Q: The target is a SnoaL-like domain-containing protein from Cyclobacterium: MKKLFTTAILALSILMIYCNDSVKPKNTANEVLDLFVSSVNDKNLDSLNAVFSSKAKIYEQGSVDDSWEHYRDGHLGKEIEEMQEMTFSVEVAESLVNKEMALLQGNYLIKGEMQGQQINSAGLVTLSMQVEEDMRKIVHLQFSRGCK

The starting antibody Fv is: VH: DVQLQESGPSLVKPSQTLSLTCSVTGDSMSIGSWSWIRKFPGNRLEYMGFVTASGLALYNPSLKSRISITRDTSKNQYYLDLNSVTTEDTATYYCANRNLIYWGQGTLVTVSA VL: DIVLTQSPATLSVTPGNSVSLSCRASQSVSDSLHWYQQKSHESPRLLIKYASKLVSGIPSRFSGSGSGTDFTLSINSVETEDFGMYFCQQGSLKHWTFGGGTKLEIK

Backbone model:
């Protein structure tokens, strides 16, 4: 009798653990992308804090920021602060989405003015997302600028 | 320069829908996100929610079943609808951009029988 | 929700003196803490973003410090135009909240 009850309790504990591995996110990959793009256009770093994992890796033209905080405080923060009349867009070409992961691949376009110079940068972008707790967040962002 | 201007009724009866319009000039609503905030008597501020250029809206959870924020990019306007109001919804309502730099002048809405 | 507690509720000061206003968060907001001024019959005005970054056009007598849960707005040598309400606001979660405010008034 005791071994049967112990086995059942252990089996229930194992089932609870496996169920916890498949967390359903409260947001969709498209909502994360929308918030990412809109937050860049808003120049709003708080909204970007909400869509990025703290452990995110950001790759741009052979450089890497190994955390969201480094990217935010360095490259992205400076560009958002300094760029006038900024517009940023992403057009998704392909996506692969399940309950745990998302991979979005496409093209970006950014236009604006920085230090008196017109910016018109276009290229390729890849975003990967994971679920942290109950929210999808960007864990990998990569830009590859096109030839001018 | 960016300017925002709230418009709508100053008096709304309990159980009705409070509907406000924010008109934006000097910036295009087809880019970026736009917010509603309210200030209660006694100086308490509440962030109500925002709408993105693509029409995604995110709301304060305390309002989620009663609030709708929408936009019309062709008119460069966005809207607040707050359903089933009570006297507790009496406040000065502000529109603002997402990062809360540009604010409208605010409009007092009184909910009274 | 993240609750922001501002203290004191009212601060009386003689112009020329310096003051510090406190904002305490119920949980860490990292550096996502912003300060606003609102004078009578005006809309809020952003003073400090991200705890310590002074907004362009705001006088240098304003400064901010802190991270995590404890934040301070400092006004060095208060001027008569500085009287009014001061609010902190956190942007750490997608649901943003404001503190209850500190009224800065003439002594």
């Amino acid at each position: 009798m005791k071994k049967l009850f112990t086995t059942a309790i252990l089996a229930l504990s194992i089932l609870m653990i496996y169920c916890n591995d498949s967390v359903k996110p409260k947001n969709t990959a498209n909502e994360v992308l929308d918030l990412f793009v809109s937050s860049v256009n808003d120049k709003n770093l708080d909204s970007l804090n909400a869509v990025f994992s703290s452990k995110a890796k950001i790759y741009e033209q052979g450089s890497v920021d190994d955390s969201w905080e480094h990217y935010r405080d360095g490259h992205l923060g400076k560009e958002i602060e300094e760029m006038q009349e900024m517009t940023f867009s992403v057009e998704v070409a392909e996506s692969l989405v399940n309950k745990e992961m998302a991979l979005l691949q496409g093209n970006y376009l950014i236009k604006g003015e920085m230090q008196g110079q017109q910016i018109n940068s276009a290229g390729l972008v890849t975003l990967s997302m994971q679920v942290e707790e109950d929210m999808r967040k960007i864990v990998h962002l990569q830009f590859s600028r096109g030839c001018k | 320069d960016v300017q925002l201007q709230e418009s709508g009724p100053s008096l709304v009866k309990p159980s009705q829908t409070l509907s406000l319009t924010c008109s934006v000039t000097g910036d295009s609503m087809s880019i970026g996100s736009w917010s509603w905030i309210r200030k209660f008597p006694g100086n308490r501020l509440e962030y109500m929610g925002f709408v993105t250029a693509s029409g995604l809206a995110l709301y304060n959870p305390s309002l989620k079943s009663r609030i709708s924020i929408t936009r019309d990019t062709s008119k460069n306007q966005y809207y607040l609808d707050l359903n089933s109001v009570t006297t507790e919804d009496t406040a000065t309502y502000y529109c603002a951009n997402r990062n809360l730099i540009y604010w409208g002048q605010g409009t007092l809405v009184t909910v009274s029988a | 929700d993240i609750v922001l507690t501002q203290s004191p509720a009212t601060l009386s000061v003689t112009p020329g003196n310096s003051v510090s206003l406190s904002c305490r968060a119920s949980q860490s907001v990292s550096d996502s803490l912003h300060w606003y001024q609102q004078k009578s019959h005006e809309s809020p005005r952003l003073l400090i973003k991200y705890a310590s970054k002074l907004v362009s056009g705001i006088p240098s007598r304003f400064s901010g410090s802190g991270s995590g849960t404890d934040f301070t707005l400092s006004i060095n040598s208060v001027e008569t135009e500085d009287f009014g309400m001061y609010f902190c606001q956190q942007g750490s979660l997608k649901h943003w909240t404001f503190g209850g405010g500190t009224k800065l008034e003439i002594k």

How does it sit?

A: The heavy chain covers the target's helical D34, L35, S38 and D42, while the light chain surrounds D46 and bridges L:K49 to E81. H: and L: mark the antibody chains, each numbered sequentially; target residues have no prefix. All structures and binding changes here are computed, not measured.

Q: What does the first trial, H:I31T with L:G91H, do?

A: H:I31 rests against N41 and T87, and L:G91 grazes D46. The pair is predicted to be strongly deleterious, with no reliable pose. Lost packing or crowding near D46 could be responsible.

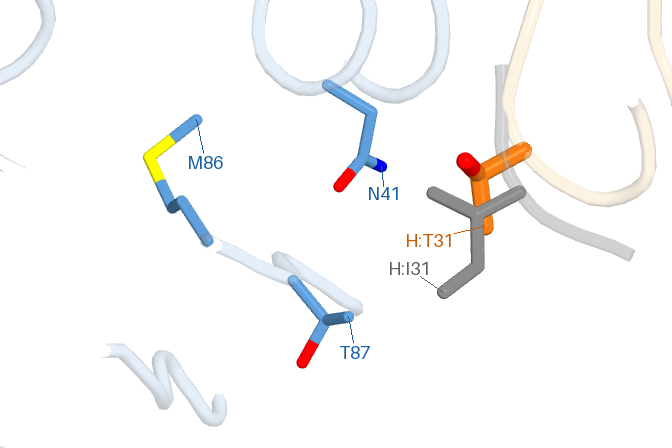
H:I31T near N41 and T87, with the old side chain gray, the new one orange and target residues blue. Each close-up shows one of several predicted models, with close polar atoms joined by dashes; the discussion ignores those that don't recur across predictions.

Q: And H:G32E with H:L58R?

A: H:G32 skims S38, N41 and D42; H:L58 packs against L35. The calculation heavily disfavors this variant and cannot place it confidently. Glutamate may repel D42, and arginine seems a poor partner for leucine.

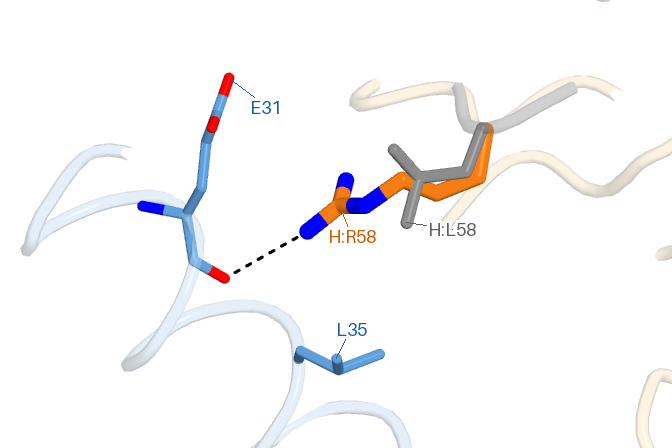
H:L58R near E31 and L35.

Q: What about H:L58I with H:R98W?

A: H:L58 meets L35, while H:R98, in CDR-H3, lies against D42 and hydrogen-bonds to S47. The substitutions are predicted to destabilize the complex greatly. The pose is uncertain, but tryptophan may be too bulky for this polar spot.

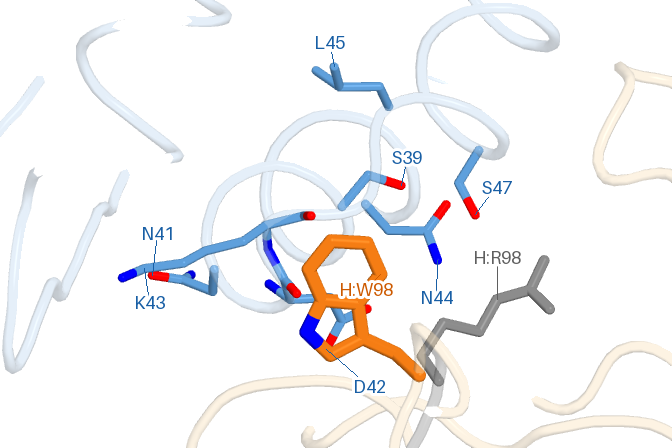
H:R98W overlaid on the parent's pose, near D42, N44 and S47.

Q: H:S54Y with L:H34R?

A: H:S54 hydrogen-bonds to D34, and L:H34 to D46. Predicted binding suffers badly, and no dependable pose emerges. Both replacements are larger and may not fit these close polar contacts.

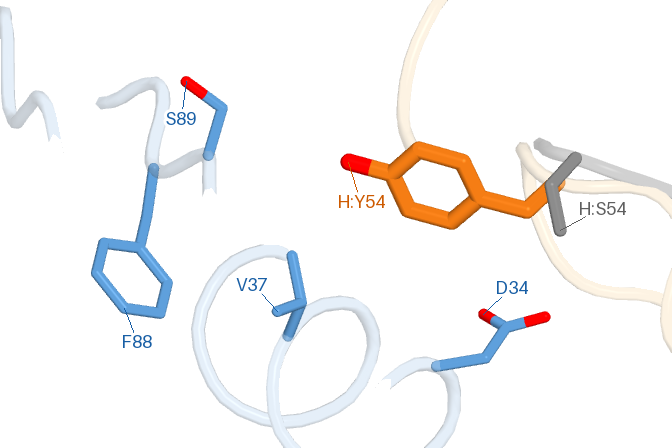
H:S54Y near D34 and V37.

Q: How do H:S54V, H:L56Y and H:R98K fare?

A: The original residues touch D34, the E31/D34/L35 patch, and D42/S47, respectively. The combination is strongly disfavored by the calculation, leaving the binding mode unresolved. Valine cannot replace serine's side-chain hydrogen bond, though any of the three could be responsible.

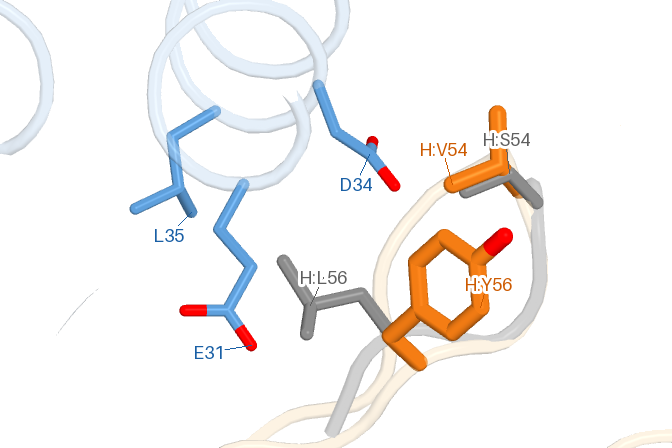
H:L56Y and H:S54V overlaid on the parent's pose, near E31, D34 and L35.

Q: What follows from H:R98G with L:H95R?

A: H:R98 contacts D42 and S47; L:H95 has no steady partner. This pair is predicted to be beneficial and enters the parent sequence. The H:G98 backbone hydrogen-bonds to N44, L:R95 makes no lasting contact, and L:Y50 loses its bond to the D46 backbone. Removing the side chain may let CDR-H3 approach the N44 loop, although neither substitution is tested alone.

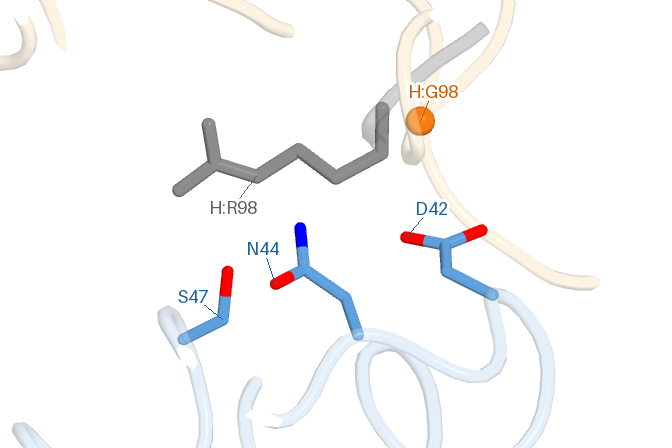
H:R98G near D42, N44 and S47.

Q: Next, H:S33R, L:H34Y and L:L93A?

A: H:S33 bonds to D42 through both backbone and side chain, L:H34 bonds to D46, and L:L93 packs against N49 and A50. The predicted effect is severely deleterious, without a trustworthy pose. Arginine's charge complements D42, but its length probably does not suit the site.

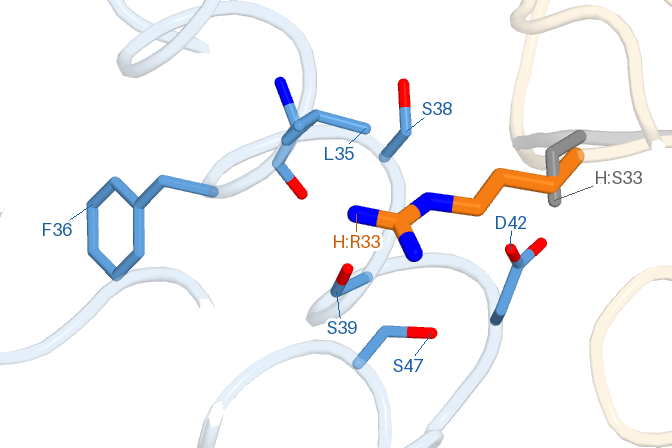
H:S33R overlaid on the parent's pose, near S38, S39 and D42.

Q: And H:S33Y, H:F50M and H:T52Y?

A: H:S33 holds D42, H:F50 covers L35, and H:T52 bonds to D34 while touching S38. Together the substitutions are predicted to destabilize the complex sharply. No convincing pose results, perhaps because two tyrosines crowd the helix.

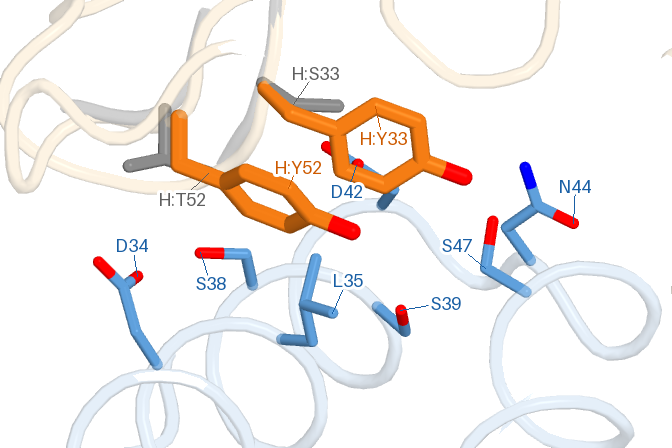
H:T52Y and H:S33Y overlaid on the parent's pose, near D34, S38 and D42.

Q: What of H:M29I, L:D31E and L:S92P?

A: None of these positions steadily touches the target. The calculation disfavors the set by a wide margin. L:P92 now brushes D46, while the others remain out of contact. That hardly explains the result; proline might distort CDR-L3.

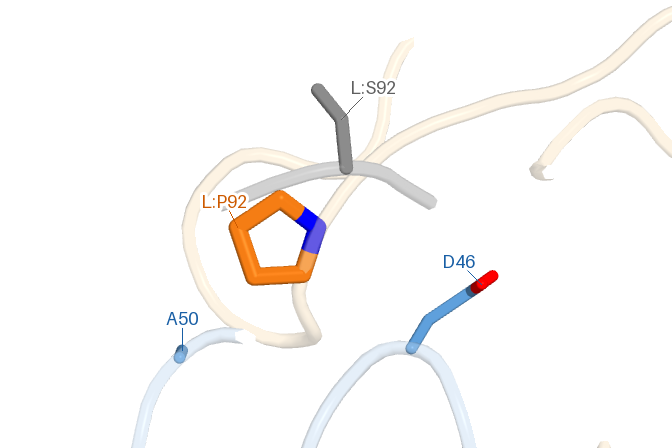
L:S92P near D46 and A50, with the old binder overlaid on the new pose.

Q: H:I31R, H:S33P and H:L56F?

A: H:I31 contacts N41 and T87, H:S33 contacts D42, and H:L56 contacts E31, D34 and L35. A large destabilization is predicted, and the placement is unreliable. Proline lacks both the hydroxyl and the backbone NH that can bond to D42, a plausible contributor.

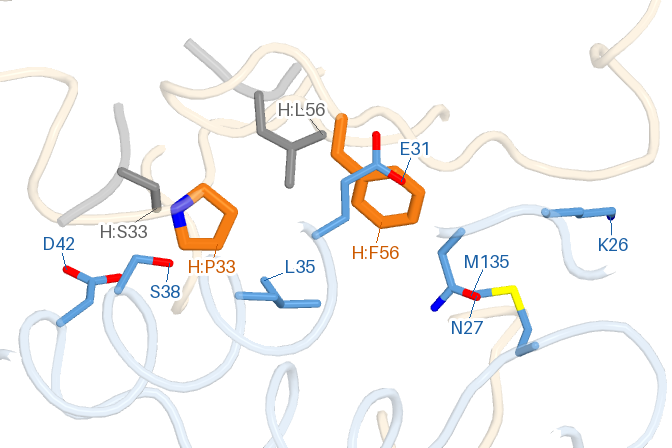
H:L56F and H:S33P near E31, L35, S38 and D42.

Q: How about H:S54N, H:L58I and L:G91N?

A: The old residues bond to D34, pack against L35 and graze D46, respectively. This trial is predicted to be highly deleterious and yields no firm pose. The asparagines may need more room than is available.

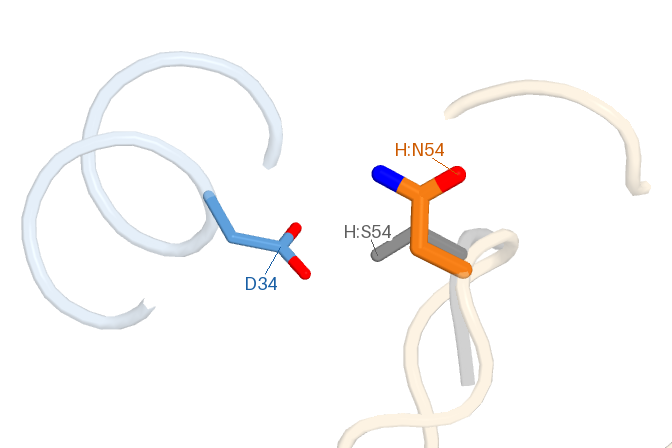
H:S54N overlaid on the parent's pose, near D34.

Q: And H:S54G, H:L58F and H:G98F?

A: H:S54 bonds to D34, H:L58 meets L35, and the H:G98 backbone bonds to N44. The calculation strongly disfavors the combination. H:G54 only grazes D34, H:F58 still meets L35, and H:F98 lies against D42, N44 and S47 without the backbone bond. H:N99 gains a bond to N44, but H:T52 loses packing with D34, and H:L56 with L35. The added rings may shift the heavy chain unfavorably.

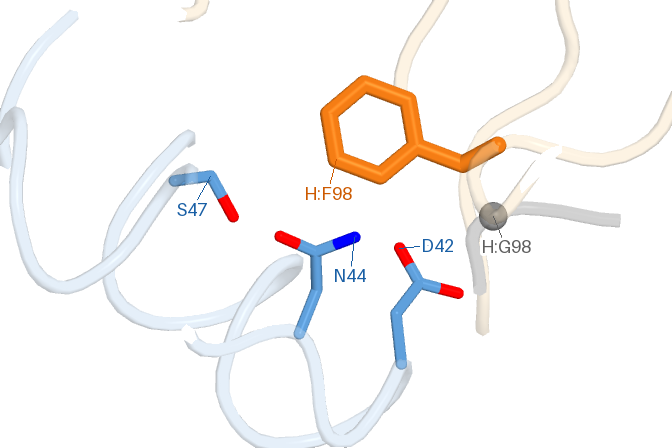
H:G98F near D42, N44 and S47.

Q: What happens with H:M29I, H:S54G and L:S92N?

A: Only H:S54 has a steady contact, its bond to D34. These substitutions are predicted to stabilize the complex, and all join the parent sequence. H:G54 bonds to D34 through its backbone, while H:I29 and L:N92 remain out of contact. The H:A53 backbone gains a bond to S38 and L:L93 reaches S47, although H:I31 releases T87 and H:L56 releases D34 and L35. CDR-H2 may settle closer to the helix. Since H:S54G and H:M29I also appear in disfavored variants, the accompanying substitutions seem to matter.

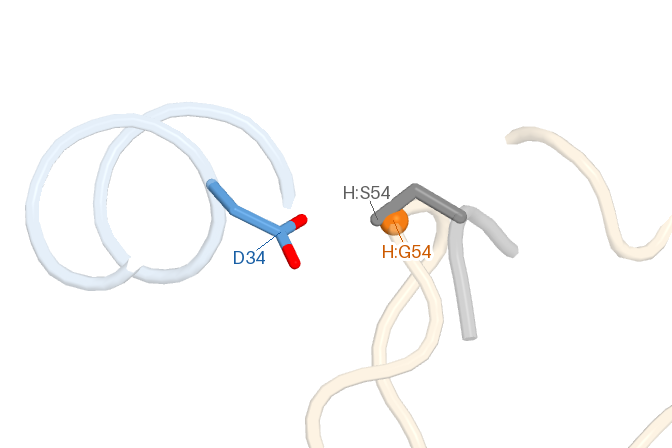
H:S54G near D34.

Q: And L:L54S, L:K94N and L:W96T?

A: None has a steady target contact in the current parent sequence, though L:K94 and L:W96 do in the starting design. The set is favored by the calculation and is kept. The new residues make no lasting contacts either; H:N99 gains packing against D42, and H:L58 leaves L35. The benefit may be indirect, as the contacts do not clearly explain it.

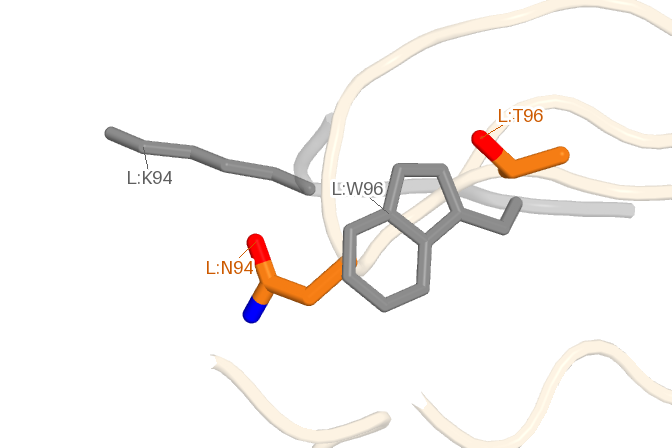
L:K94N and L:W96T, with the old binder overlaid on the new pose and no target residue close enough to show.

Q: Which design comes out best?

A: This last one, with a confidently modelled interface and far better predicted binding than the start. It carries H:M29I, H:S54G, H:R98G, L:L54S, L:S92N, L:K94N, L:H95R and L:W96T: VH: DVQLQESGPSLVKPSQTLSLTCSVTGDSISIGSWSWIRKFPGNRLEYMGFVTAGGLALYNPSLKSRISITRDTSKNQYYLDLNSVTTEDTATYYCANGNLIYWGQGTLVTVSA VL: DIVLTQSPATLSVTPGNSVSLSCRASQSVSDSLHWYQQKSHESPRLLIKYASKSVSGIPSRFSGSGSGTDFTLSINSVETEDFGMYFCQQGNLNRTTFGGGTKLEIK

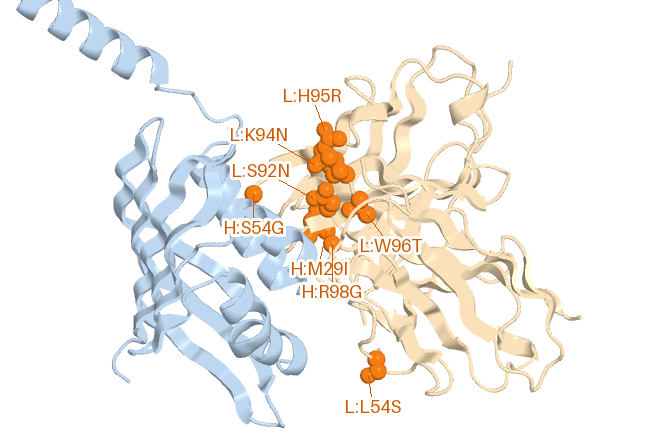
The final complex, with the target pale blue, the binder pale orange and substituted side chains as orange spheres.

Q: What does this target want from a binder?

A: The predictions favor compact hydrogen-bonding groups against its acidic surface: H:T52 and the H:G54 backbone at D34, H:S33 at D42, and L:S32 and L:H34 at D46. Backbone bonds also link H:A53 to S38, H:G98 to N44, and H:N99 to the main chain of D42. Hydrophobic H:F50 and L:L93 cover L35, aromatic L:Y50 meets L45, and positively charged L:K49 pairs with E81.

They argue against bulky side chains at H:33, H:52, H:54, H:98, L:34 and L:91, even positively charged ones facing aspartates, and against proline at H:33 or L:92. Every trial combines substitutions, so these position-by-position preferences remain inferences.